Scientist: The target is a bacterial DUF6471 domain-containing protein: MTIATKEREWADRAKRFVKAELKRAEVSYAELARRLREHGLEETEASITAKLNRGTFAATFFLATLKAIGREQVNISDI

The starting design is a 93-residue minibinder: SNSVYDSIIPIPAGKDVEELALRIGDAFAQVLKENNVEVEDYKEDVIDDALYVIFTAREGAAVVGAKGQNLLIYIEQPKKVIEEMLKEIKKIL

A model of the two together, with the target as the first chain:
């Protein structure tokens, strides 16, 4: 198993986690884009789609998304 | 290094926006191939009532979506690749 394969596994974990949190919060990609702009990030439905399909999004996107949906904590064991 | 093109293009009523998105997706595939971009994942998906064609590259992405009467375009690629894709979009529109 290569380093690139391990990074893909982490990308899969990251994107599954964020997608699940968005679904649980009932926040669409359009609504997320709107909230992220209020947090100073320029995102669109298309850019969010690209990032969540790839899973290697920046930590700033991850943290702002969690704040935008009202998450105060992340349990690392859930990732 | 990559640049970003991110735009919403309104399409006149009476045109099939999903058909346009699929044609643009085919053009993206051709441009990526001609530029030797390694595509790690290709996907067609429906998210929040929008049809997307999604190319994930090792570095970057190319996405075209159809939502209502709008095309949703996100390209994260070298400037040359973006310019070639935009030329193809103009031919299709």
């Amino acid at each position: 198993m290569t380093i690139a394969t391990k990074e893909r596994e982490w990308a899969d974990r990251a994107k599954r986690f964020v997608k699940a949190e968005l679904k649980r919060a009932e926040v669409s990609y359009a609504e997320l884009a709107r909230r992220l702009r209020e947090h100073g990030l320029e995102e669109t439905e298309a850019s969010i789609t690209a990032k969540l399909n790839r899973g290697t999004f920046a930590a700033t996107f991850f943290l702002a998304t969690l704040k935008a949906i009202g998450r105060e904590q992340v349990n690392i064991s859930d990732i | 290094s990559n640049s970003v093109y991110d735009s919403i293009i309104p399409i006149p009523a009476g045109k099939d926006v999903e058909e346009l998105a699929l044609r643009i997706g085919d053009a993206f595939a051709q441009v990526l191939k001609e530029n030797n971009v390694e595509v790690e994942d290709y996907k067609e998906d429906v998210i929040d009532d929008a049809l997307y064609v999604i190319f994930t590259a090792r570095e970057g992405a190319a996405v075209v979506g159809a939502k209502g009467q709008n095309l949703l375009i996100y390209i994260e690629q070298p400037k040359k690749v973006i310019e070639e894709m935009l030329k193809e979009i103009k031919k299709i529109l």

How does it sit?

Colleague: Structures and binding changes alike are computed here, not measured. The binder lays its strands across a mostly helical site. Its Y52, I54, V63 and Y74 cover the target's A46, S47, T49, A50 and N53. Around them, binder E40 and K67 form salt bridges with target R8 and E45, respectively.

Scientist: What does L72F do, in the binder's fifth strand?

Colleague: It is predicted to be deleterious. Leucine only grazes target E45 and A46. Phenylalanine packs against E45, but binder K67 stops doing so, suggesting that the ring crowds its neighbor.

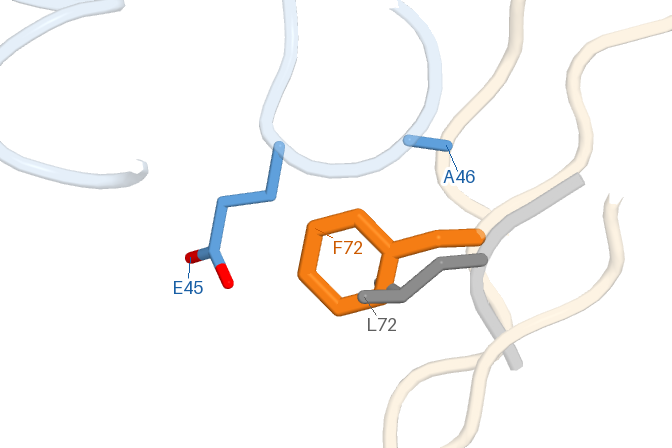
L72F by target E45 and A46, with the old side chain gray, the new one orange and target residues blue. The close-ups each come from a single predicted structure, whose polar contacts are dashed; only those that persist from model to model count as bonds in the text.

Scientist: And A61T+L72Q, in the fourth and fifth strands?

Colleague: The pair is predicted to be severely damaging. Binder A61 lies at the edge of target A50, and L72 near E45 and A46. With both made polar, no reliable binding arrangement emerges, and either swap could be responsible.

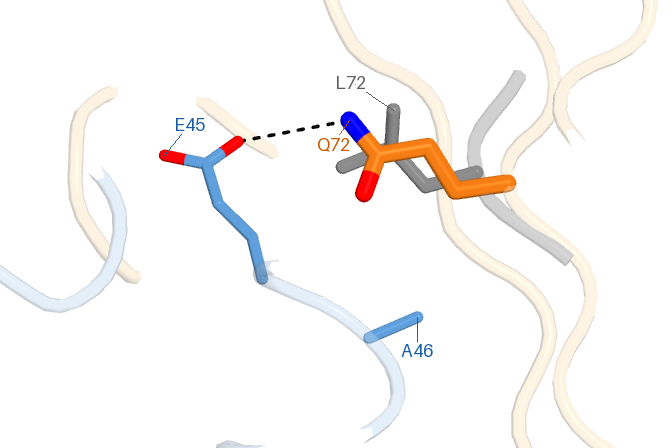
L72Q with target E45 and A46.

Scientist: What about I54H+A57S, in the third strand?

Colleague: This trial is predicted to be deleterious. Histidine keeps isoleucine's packing on target T49 and N53 and adds a hydrogen bond to N53, while binder D41 loses its own. Serine, like alanine, just brushes target R54. An added hydrogen bond may not repay the loss of a nonpolar surface.

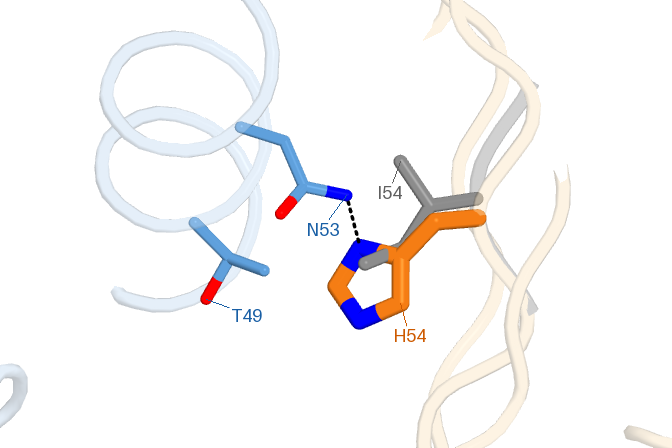
I54H with target T49 and N53.

Scientist: How does L72A fare?

Colleague: It is predicted to be damaging. Alanine retains only a faint touch on target A46. Since larger and smaller replacements both suffer, leucine's size may suit this spot, though its sparse contacts explain little.

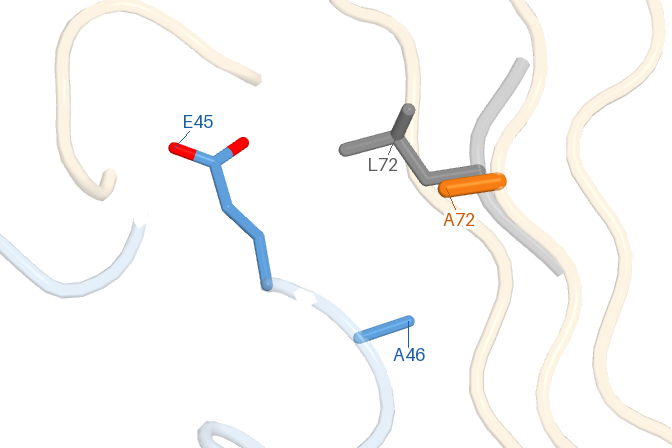
L72A with target E45 and A46.

Scientist: And D48I, in a binder loop?

Colleague: That is predicted to be strongly deleterious. Aspartate rests on target S28 and hydrogen-bonds to the backbone of Y29, while isoleucine yields no dependable pose. It cannot accept that bond, which probably matters more than removing a negative charge near target E45.

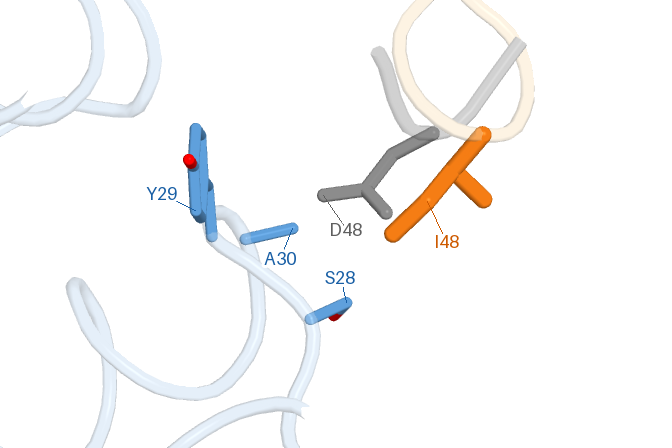
D48I with target S28, Y29 and A30.

Scientist: What happens with D6L+R58W, in the first strand and a loop?

Colleague: Together they are predicted to be damaging. Leucine still packs on target T44 but lacks aspartate's hydrogen bond. Tryptophan lies against target E7, and position 58 loses its backbone bond to R54. New polar contacts elsewhere, including binder E76 with target R54, apparently don't compensate.

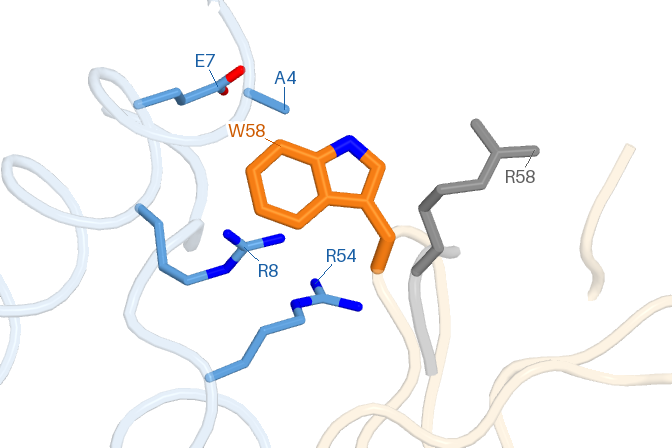
R58W with target A4, E7, R8 and R54.

Scientist: And D41T+E59D, in the second strand and a loop?

Colleague: The pair is predicted to be neutral, so it isn't kept. Threonine gives up aspartate's hydrogen bond to target N53, and either acid at 59 only skims target R54. That bond seems dispensable.

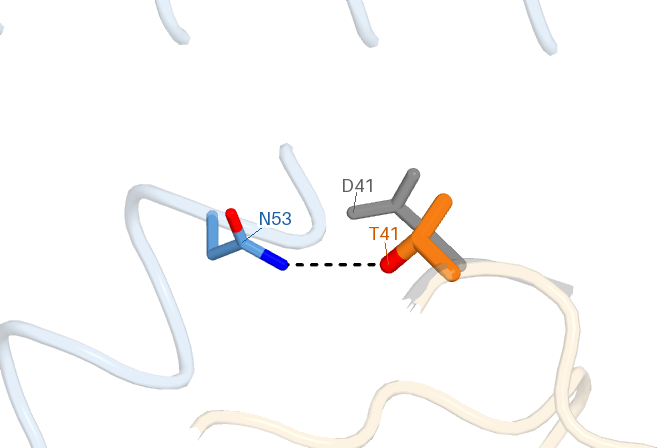
D41T with target N53.

Scientist: How about D41L+R58Q?

Colleague: This is predicted to be tolerated, without a gain to carry forward. Binder positions 41 and 56 both lose hydrogen bonds to target N53. Glutamine preserves the bond to target R54, which uses the binder's backbone and so need not require arginine.

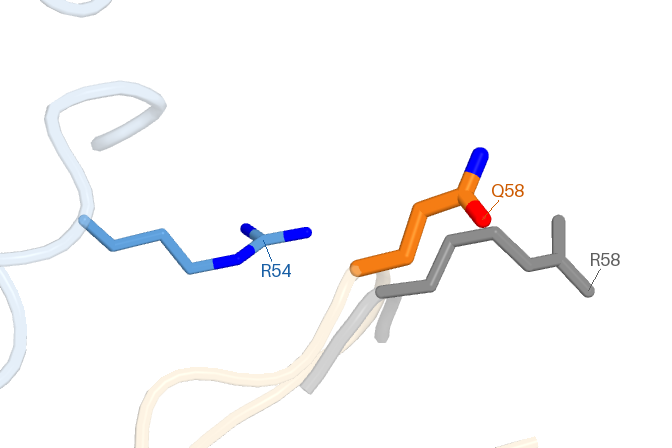
R58Q with target R54.

Scientist: What does Y52W+T56D do, in the third strand?

Colleague: It is predicted to be beneficial and becomes the best design so far. Tyrosine packs on target T49, whereas the broader tryptophan also covers E45 and A46. Aspartate trades threonine's hydrogen bond to target N53 for a salt bridge with R54. Wider packing and complementary charge could both help, but this trial can't separate them.

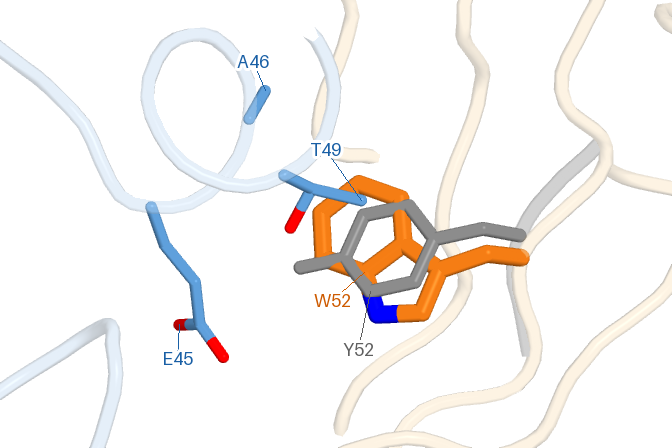
Y52W with target E45, A46 and T49.

Scientist: On that design, what about K43M+Y74M, in the second and fifth strands?

Colleague: They are predicted to be deleterious. Binder K43, which now hydrogen-bonds to target N53, gives way to a methionine that merely packs there. Methionine at 74 keeps tyrosine's contact with target A46 and S47 but misses A50. Either loss might account for it.

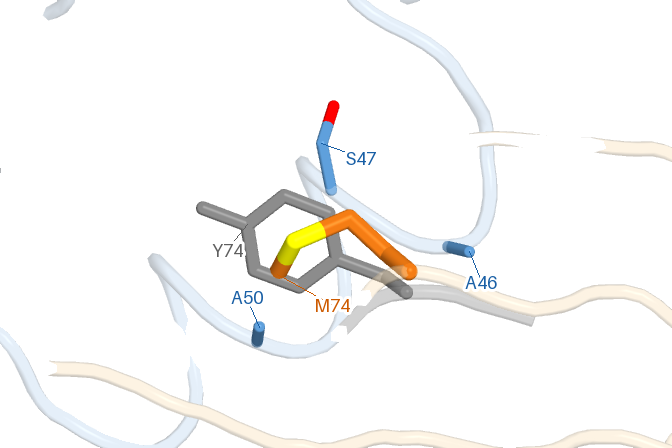
Y74M with target A46, S47 and A50.

Scientist: And W52T?

Colleague: That swap is predicted to be highly damaging. Tryptophan's spread over target E45, A46 and T49 shrinks to a glancing touch on T49. Binder I47 and D48 pick up some packing, apparently too little to replace the ring.

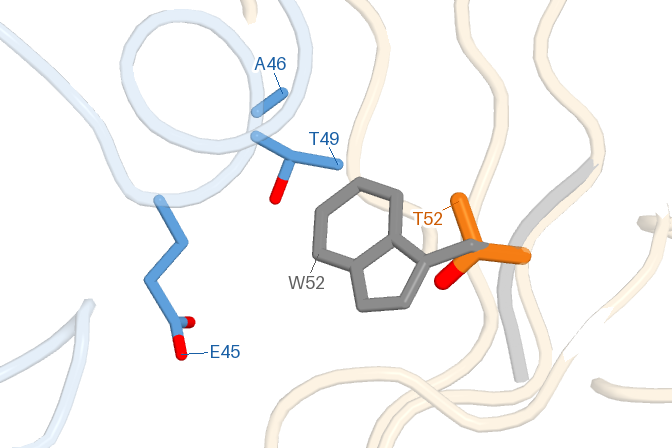
W52T with target E45, A46 and T49.

Scientist: What comes of D6P+K43E?

Colleague: The combination is predicted to be deleterious. Proline loses aspartate's hydrogen bond and most of its contact with target T44, and glutamate loses lysine's bond to target N53. Proline may also disturb the strand, so the cause stays open.

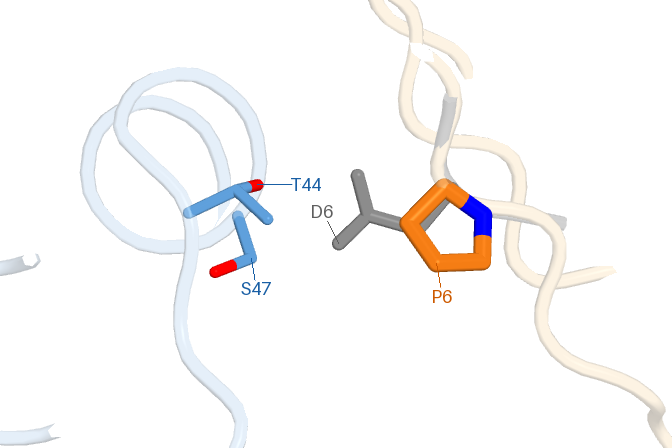
D6P with target T44 and S47.

Scientist: How does W52S fare?

Colleague: It is predicted to be strongly deleterious. Serine makes no lasting contact with the target. Together with the threonine result, this suggests that position 52 needs a large side chain to reach the target's helix.

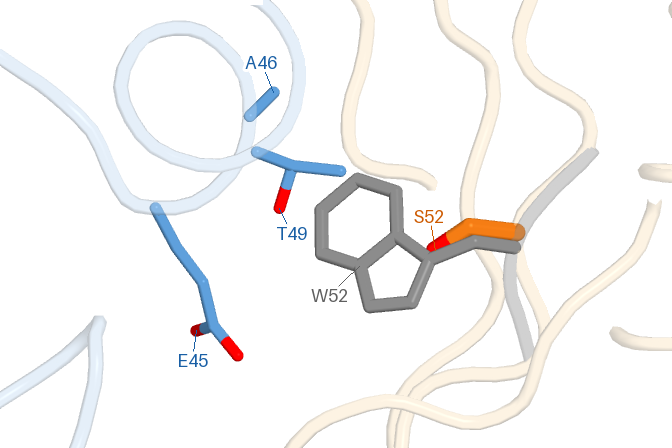
W52S with target E45, A46 and T49.

Scientist: And D26K, in the binder's first helix?

Colleague: It is predicted to be advantageous and joins the best design so far. Neither residue holds a contact with the target, so there is no direct explanation. Elsewhere, binder D41 regains its hydrogen bond to target N53 and K43 packs there. The charge reversal may act indirectly.

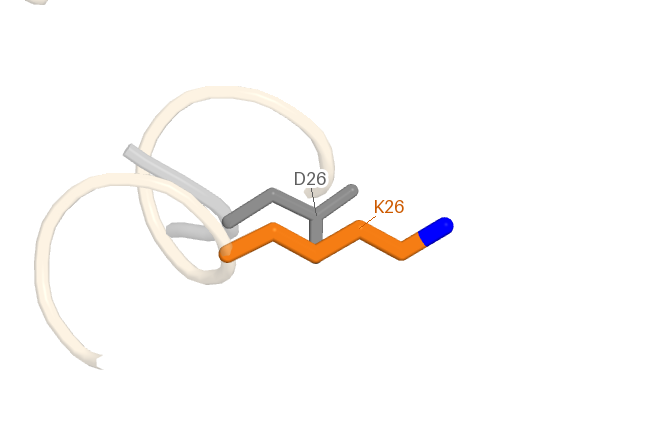
D26K, with no target residue close enough to be drawn.

Scientist: What about D41E+K67R, in the second and fourth strands?

Colleague: The pair is predicted to be beneficial, and both swaps are carried forward. Each keeps its charge and role: glutamate hydrogen-bonds to target N53, and arginine packs and forms a salt bridge with target E45. Binder V63 gains contact with target A46, and D48 no longer sits close to the like-charged E45, although K43 approaches target K19. The longer side chains may allow a better fit, but neither can be credited alone.

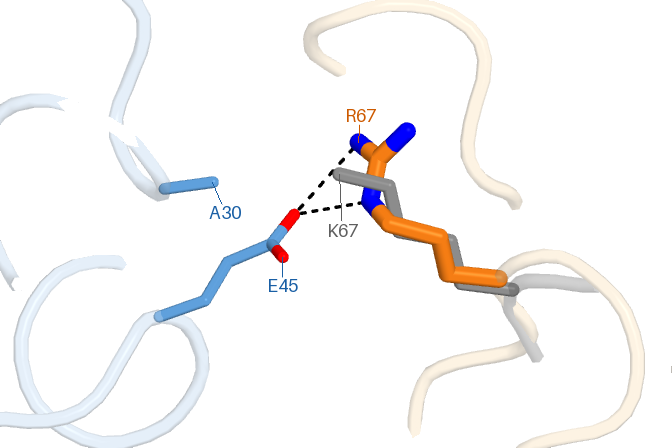
K67R with target A30 and E45.

Scientist: And K43N+I73S, in the second and fifth strands?

Colleague: This trial is predicted to be severely damaging. Lysine hydrogen-bonds to target N53 and isoleucine hardly meets target A46, yet the variant has no trustworthy pose. Serine might weaken the binder's own packing, or asparagine might be too short.

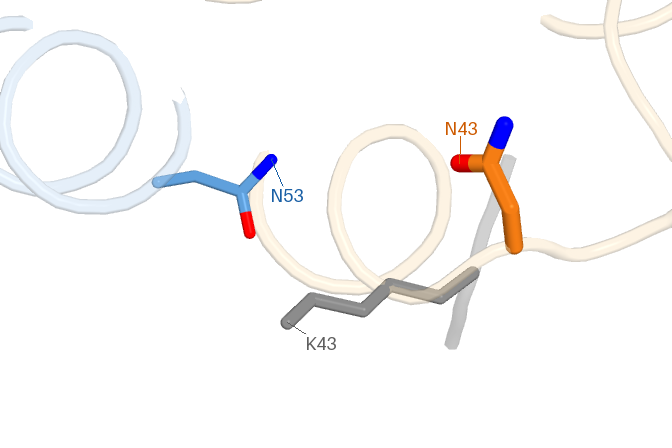
K43N with target N53, the variant laid onto the earlier design's pose.

Scientist: What does R58T+Y74V do?

Colleague: It is predicted to be deleterious. With threonine, the backbone bond to target R54 disappears. Valine, like methionine earlier, fails to reach target A50, and binder V63 loses its packing on A46. Thinner coverage of these alanines may contribute.

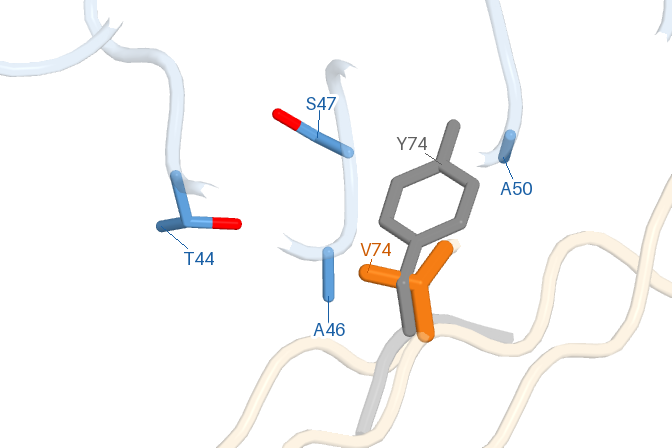
Y74V with target T44, A46, S47 and A50.

Scientist: Which design is best overall?

Colleague: The one carrying D26K+D41E+Y52W+T56D+K67R. It is predicted to bind far better than the start, and its modelled interface is confident.

Its sequence is: SNSVYDSIIPIPAGKDVEELALRIGKAFAQVLKENNVEVEEYKEDVIDDALWVIFDAREGAAVVGARGQNLLIYIEQPKKVIEEMLKEIKKIL

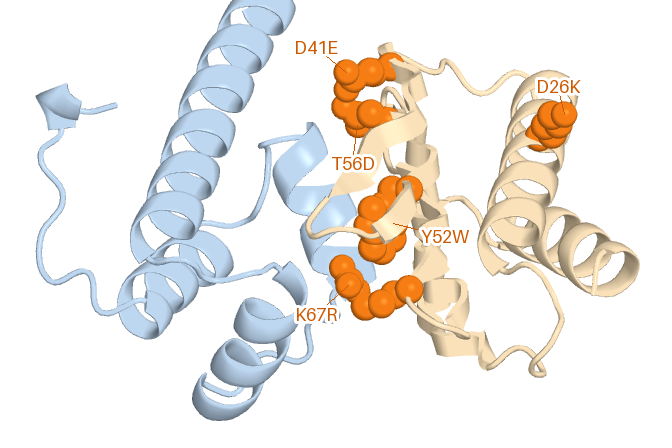
The whole final complex, with the target pale blue, the binder pale orange and side chains that differ from the start as orange spheres.

Scientist: So what does this target want from a binder?

Colleague: The predictions favor broad coverage of the target's helix from E45 to N53, with tryptophan at binder position 52, tyrosine at 74 and nonpolar side chains at 54, 63 and 72. Around that patch, they favor aspartate at 48 for the backbone of target Y29, acids at 40 and 56 facing target R8 and R54, and arginine at 67 facing target E45. The best design also has D6 bonding to target T44, K43 to N53, and the backbone at 57, 58 and 60 to R54. Position 41 appears permissive, and lysine at 26 is favored despite lying away from the interface.

The clearest things to avoid are small residues at 52, isoleucine at 48, and phenylalanine or alanine at 72. The case for keeping binder D6, K43, I54, A61, I73 and Y74 is less certain, because each is changed only in paired swaps.